Reshaping a minibinder against a TIR domain-containing protein

A proline at the start of a helix is the landmark of this site on the target, a TIR domain-containing protein. Around it lies a mostly helical surface that mixes hydrophobic side chains with histidines and charged residues. The binder is a 92-residue miniprotein.

Target sequence: MVYKVFISYSTNDLHIAEHFKKLLTHPAVKVFIAEYSVSPGSSLTNDIVTAIKTCDLFVLLWSQNSISSEWVTQEIGVARGYEKPMLPIVLEDGLQLPGFIKELKYLPAYRDPAESSIWIQKHIFDRADTQQQTNAVVLLGLGAALGWLFSQK

Starting binder sequence: QKLFSPKEAKKIFLRMAESLKKPIVDSVLYEAKKAGSSLSKEKIKKIYDRHVEKVLKDFENIDDDKSFSVYDIFALTVDFLDNFLDDVKKAQ

Structure prediction before any mutation:
Amino acid sequence: MVYKVFISYSTNDLHIAEHFKKLLTHPAVKVFIAEYSVSPGSSLTNDIVTAIKTCDLFVLLWSQNSISSEWVTQEIGVARGYEKPMLPIVLEDGLQLPGFIKELKYLPAYRDPAESSIWIQKHIFDRADTQQQTNAVVLLGLGAALGWLFSQK
Amino acid sequence: QKLFSPKEAKKIFLRMAESLKKPIVDSVLYEAKKAGSSLSKEKIKKIYDRHVEKVLKDFENIDDDKSFSVYDIFALTVDFLDNFLDDVKKAQ
Repeated sequence: MVYKVFISYSTNDLHIAEHFKKLLTHPAVKVFIAEYSVSPGSSLTNDIVTAIKTCDLFVLLWSQNSISSEWVTQEIGVARGYEKPMLPIVLEDGLQLPGFIKELKYLPAYRDPAESSIWIQKHIFDRADTQQQTNAVVLLGLGAALGWLFSQK
Repeated sequence: QKLFSPKEAKKIFLRMAESLKKPIVDSVLYEAKKAGSSLSKEKIKKIYDRHVEKVLKDFENIDDDKSFSVYDIFALTVDFLDNFLDDVKKAQ
């Protein structure tokens, strides 16, 4: 299967979300960024909750815009409720994460944008590759079990 | 907000572009082969390098007093990738 990444961001930071989505281009990685202008209403809200619930990593783009965003606040709450792994990317110096995630390690893109971009790409690609190897081991085990069953009479 | 000089922004861009090259070229080649294209890996690399050089030349014309935020650096990276992908499509 594919490694799933949800990117939470303020709509005013779309170009940053696009940067990370393009950065994470890989056959074994799927990145979700919500397109709020396409289908407003309950169906987009359901798609967003499902994308968070099923993601392997919740990436938070943290900025002055996202601090005041009701969308971002709600998405963090959903990710916390489903206990999703969370990785903040901080876009401005001096921003504090909300108190309930204040202790999380984060990527300081405001200071080290290249290093932050390279680190998250490597981190996600390494996990996507590990997930593919684990899935292959499971499939080989099923094949061996089926072969054994067919040999039993 | 931290601001970067044109020299710093150029260095940051180049570091990202060099690190992104292999995974992006590999992904583009995979999609091209899936679509039945005969586009070679070497031609994709040449298109990528041409677009990197275009960005580096743009920095030569920028006033030393100009400043770049992290937002500006990420935006020019997106533009670079979009232009590269458009030319890959034209080459298919």

That proline is the target's P113. At the outset, binder helix 1 runs past it and along target A114, I118 and F125, while binder helix 3 covers target I16, H19, F20 and K22. Every structure and every verdict on binding here comes from computation, and none from measurement. Each step mutates the incumbent, meaning the best design so far, and is judged against it.

1. Predicted binding with F74->L worsens sharply. In the incumbent, F74 reaches from binder helix 3 into a pocket lined by target I16, H19, F20, A109 and P113. The leucine variant cannot be placed reliably on the target, so it has no new contacts to inspect. Leucine is hydrophobic but smaller and not flat, which suggests that the pocket needs a ring to fill it. F74 stays.

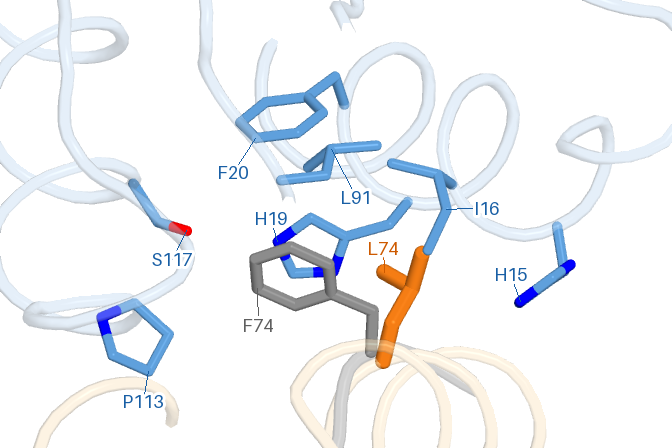
F74->L laid onto the incumbent's pose, with the old side chain in gray, the new one in orange, and target residues including I16, H19, F20 and P113 in blue. Dashes in these pictures mark polar contacts in a single prediction; only those that persist from model to model count as bonds in the text.

2. Consider S19->G, which is predicted to improve binding. The serine in binder helix 1 rests against target I118, whereas glycine only grazes I118 and Q121. Binder L20 now reaches target I118, and binder L81 and D82 gain packing against target L23 and K22 respectively, although binder I12 loses target A114. Glycine usually costs a helix some stability, but removing the side chain may let the neighbors settle closer. This variant becomes the incumbent.

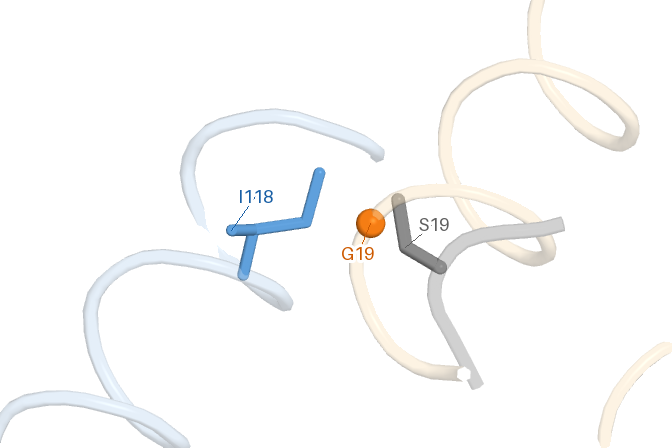
S19->G beside target I118.

3. The change is F4->L + K33->R, and the modelled hold on the target is far looser. Binder F4, in a loop, only brushes target Y110, R111 and P113, and K33 in binder helix 1 has no lasting contact. The variant yields no trustworthy bound arrangement. Such light contacts do not explain so large a loss, and neither mutation can be singled out. Both are dropped.

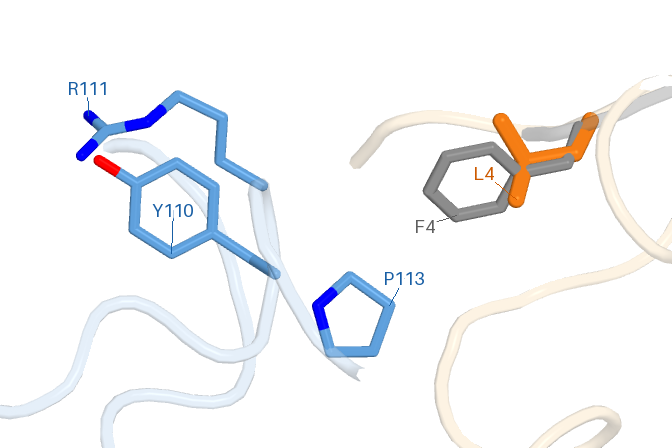
F4->L laid onto the incumbent's pose, near target Y110, R111 and P113.

4. The I24->V form of the binder is expected to grip the target much less tightly. I24, in binder helix 1, lightly touches target L23 and Q121. Valine, one carbon smaller, keeps only the touch on Q121, and binder L20 also comes away from target L23. The isoleucine may support a hydrophobic cluster around that target leucine, though the penalty is large for the visible change. I24 stays.

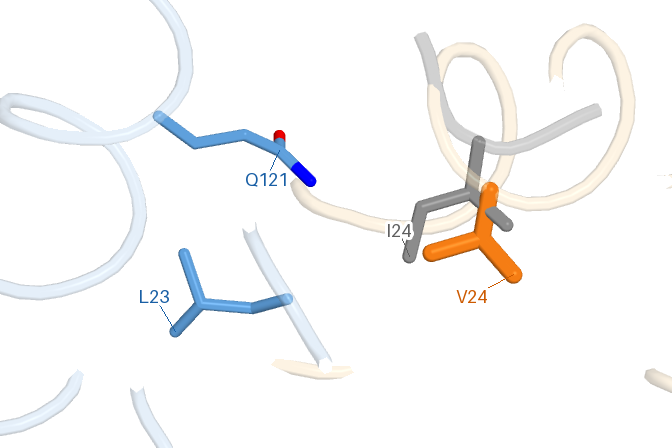
I24->V with target L23 and Q121.

5. Computed binding with F4->L + R15->P worsens greatly. In the incumbent, the binder's F4 skims the target around P113, and its R15 lies against target A114. The variant has no dependable pose. Proline lacks the backbone hydrogen that a helix uses, so it may distort binder helix 1. However, F4->L also features in step 3 and could contribute to both losses. Neither mutation is kept.

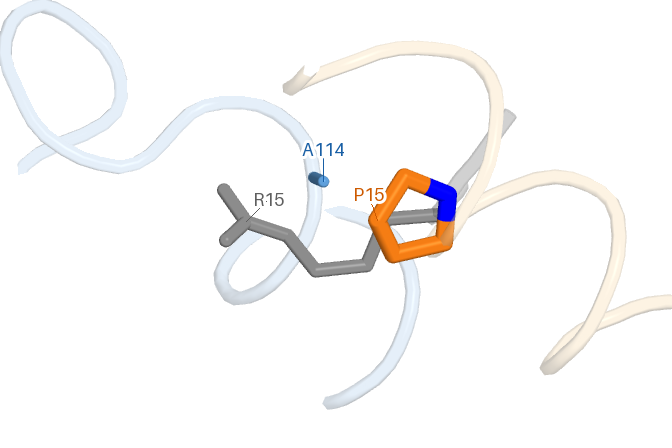
R15->P laid onto the incumbent's pose, next to target A114.

6. Consider I12->W + F74->T, which is predicted to weaken binding severely. Binder I12 in helix 1 and F74 in helix 3 both lean on target P113, and with both replaced the binder's placement is uncertain. A small, polar threonine would probably leave the pocket underfilled, in line with step 1, while tryptophan may crowd the proline. The two effects cannot be separated, and the incumbent stands.

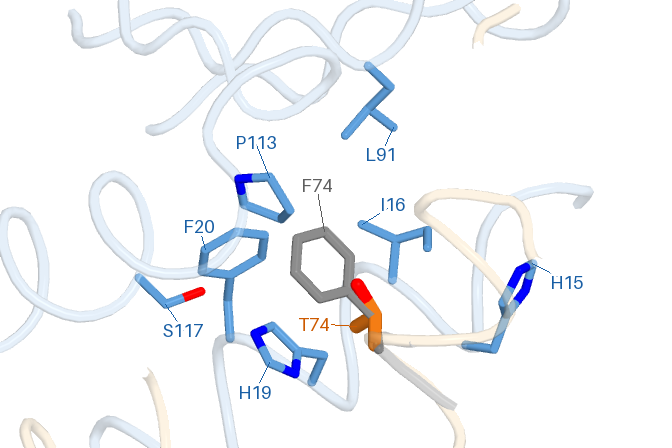
F74->T laid onto the incumbent's pose, among target I16, H19, F20, L91 and P113.

7. The change is Y71->I, and the predicted hold is looser. The tyrosine in binder helix 3 lies against target I16 and L91 and forms a hydrogen bond with target E92. Isoleucine retains only I16, and binder V70 loses its contact with target P113. This spot seems to suit a long ring with a polar tip, able to serve hydrophobic and acidic neighbors at once. Y71 stays.

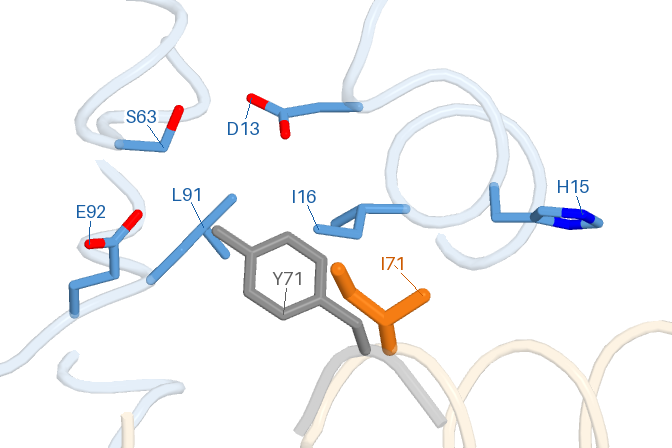
Y71->I with target residues including I16, S63, L91 and E92.

8. The P23->E + Y30->E + D82->E form grips far less tightly in the model. Beforehand, binder helix 1 sets P23 against target Q121 and F125, and Y30 against target P27, while D82 in binder helix 3 forms a salt bridge with target K22. Afterward, no reliable complex emerges. Charged glutamates are plausibly poor partners for the target's nonpolar rings, and a longer acid may shift the salt bridge, but no single cause is isolated. All are discarded.

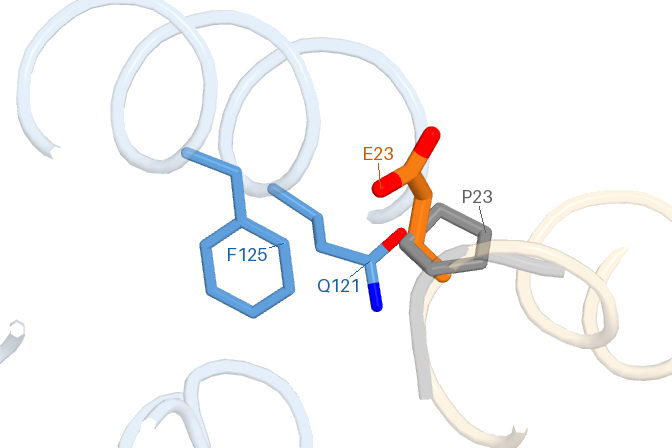
P23->E laid onto the incumbent's pose, facing target Q121 and F125.

9. Predicted binding with L20->I + P23->F + L29->T holds about level. All three lie in binder helix 1. Isoleucine keeps the leucine's contacts with target L23, I118 and Q121, phenylalanine adds target K122 to Q121 and F125, and binder position 29 remains without a steady partner. Target L23 gains binder I24 but loses binder L81. This face appears to tolerate some hydrophobic exchanges, though gains and losses could be cancelling. The incumbent is unchanged.

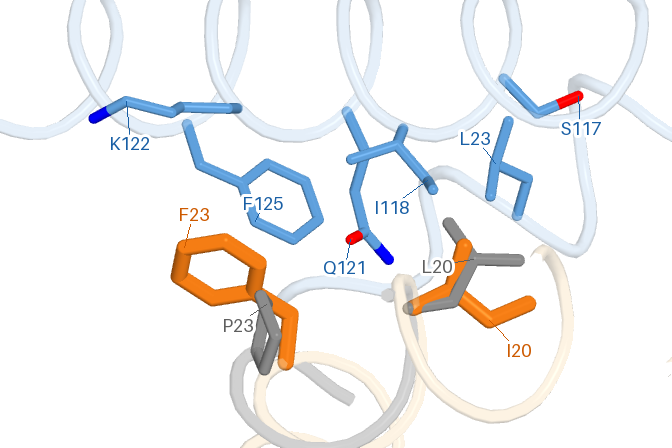
L20->I + P23->F with target residues including L23, I118, Q121, K122 and F125.

10. Consider S5->N + L20->Q + Y71->L, which is expected to make binding much worse. Binder S5 is a loop residue with no stable contact, but binder L20 meets target L23, I118 and Q121, and binder Y71 meets target I16, L91 and E92. The variant cannot be positioned with confidence. Glutamine brings a polar group to a largely hydrophobic patch, and leucine gives up the ring and hydroxyl as in step 7, so either could be responsible. Nothing carries forward.

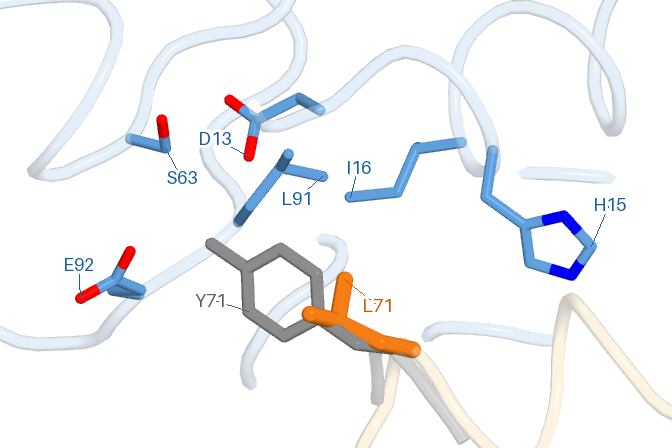
Y71->L with target residues including I16, L91 and E92.

11. The change is D82->H, and the computed hold is far looser. The aspartate in binder helix 3 lies against target K22 and pairs with its positive charge. With histidine, no convincing bound pose is found. Histidine is bulkier and carries no negative charge, so losing the salt bridge is a likely cause. D82 stays.

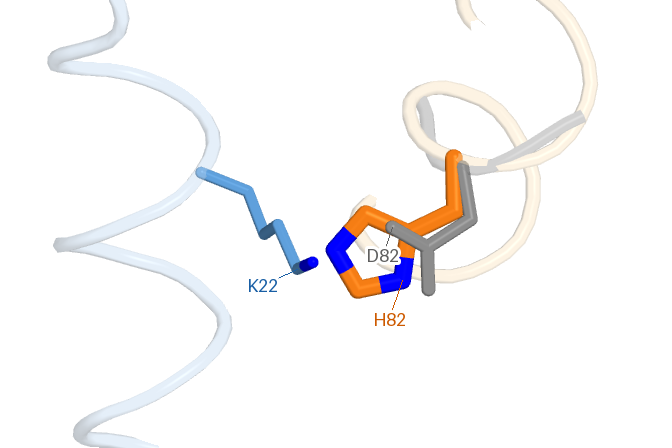
D82->H laid onto the incumbent's pose, opposite target K22.

12. The V78->A + L81->F form is predicted to grip the target more tightly. On binder helix 3, alanine keeps the valine's contacts with target E18 and H19 but releases K22. One turn along, phenylalanine covers target K22 and L23, as the leucine does. In binder helix 1, I24 now packs against target L23 and T25, and binder L20 gains a hydrogen bond, involving backbone, with target Q121. The smaller residue may make room for the larger, though neither is tested alone. Both enter the incumbent.

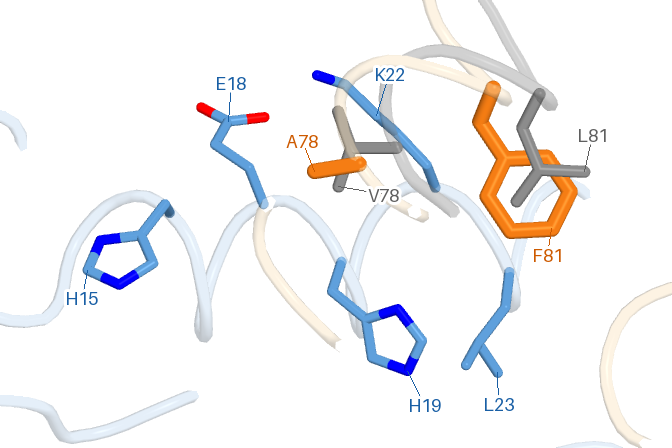
V78->A + L81->F with target H15, E18, H19, K22 and L23.

13. Modelled binding with E42->K stays about the same. This position is in binder helix 2, and neither side chain makes a persistent contact with the target, which probably explains why reversing the charge matters so little. The mutation is not adopted.

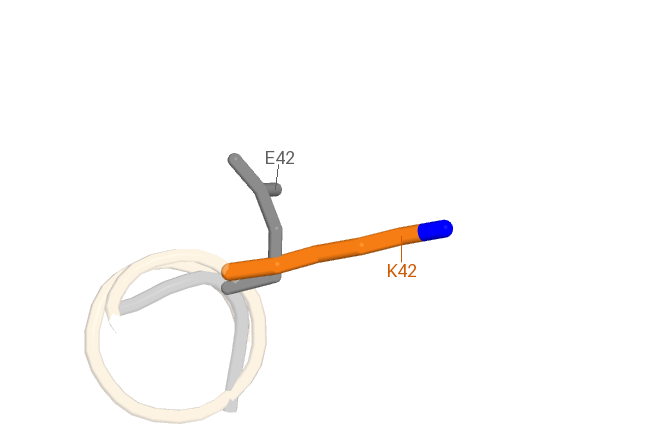
E42->K, with no target residue near enough to draw.

14. Consider N61->K, which tends to leave predicted binding alone. This position also belongs to binder helix 2, and neither asparagine nor lysine engages the target steadily. The added charge presumably finds no partner within reach. The incumbent keeps N61.

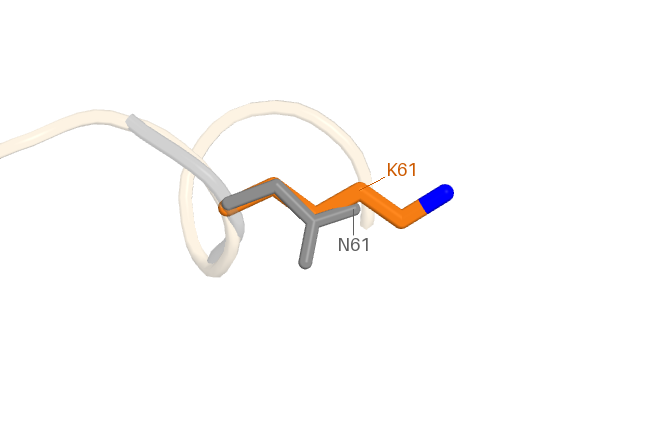
N61->K, with no target residue close enough to appear.

15. The change is K34->E + F74->Y + T77->G, and the predicted hold is tighter. In binder helix 3, tyrosine keeps the phenylalanine's contacts with target I16, H19, F20, L91, A109 and P113, and adds a hydrogen bond to the P113 backbone. Glycine gives up the threonine's packing and hydrogen bond with target H19, leaving a faint touch. In binder helix 1, E34 grazes target P27, whereas the lysine has no steady contact. Binder S27 also gains target H26 and F125, and binder V70 gains target A109. The new hydrogen bond is an appealing explanation, as is closer seating over the glycine, but the credit belongs to the set. All three are kept.

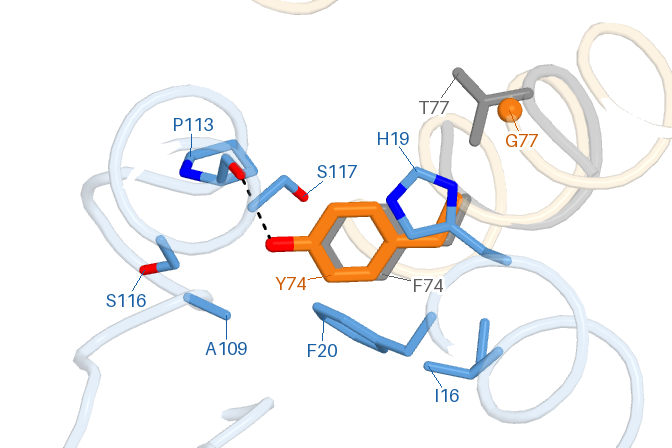
F74->Y + T77->G with target residues including I16, H19, F20, A109 and P113.

The best design overall is the incumbent after step 15. It carries S19->G + K34->E + F74->Y + T77->G + V78->A + L81->F, has a confidently modelled interface, and is predicted to bind far better than the start.

Final binder sequence: QKLFSPKEAKKIFLRMAEGLKKPIVDSVLYEAKEAGSSLSKEKIKKIYDRHVEKVLKDFENIDDDKSFSVYDIYALGADFFDNFLDDVKKAQ

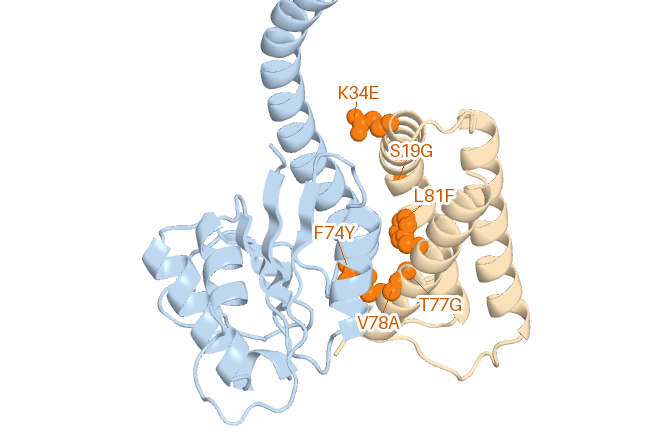
The whole final complex, with the target in pale blue, the binder in pale orange and the side chains that differ from the start as orange spheres.

The predictions favor an aromatic ring at binder position 74, in the pocket between target I16, F20 and P113, where tyrosine can also reach the backbone. They favor tyrosine at binder position 71, spanning target I16, L91 and E92, and aspartate at binder position 82, facing target K22. Around target L23 they favor a hydrophobic group made of binder L20, I24 and F81, with binder position 23 kept nonpolar against target F125.

Beside these anchors, small side chains appear to help: glycine at binder position 19 on its own evidence, and binder G77 and A78 as parts of combinations. The charge changes tried in binder helix 2 make little predicted difference. The predictions argue against replacing the rings at binder positions 71 and 74 with smaller side chains, shortening binder I24, or removing the acid opposite target K22. Less certainly, because these mutations come only in groups, they also discourage replacing binder F4, putting tryptophan at binder position 12 or proline at 15, and placing polar or charged residues at binder positions 20, 23 and 30.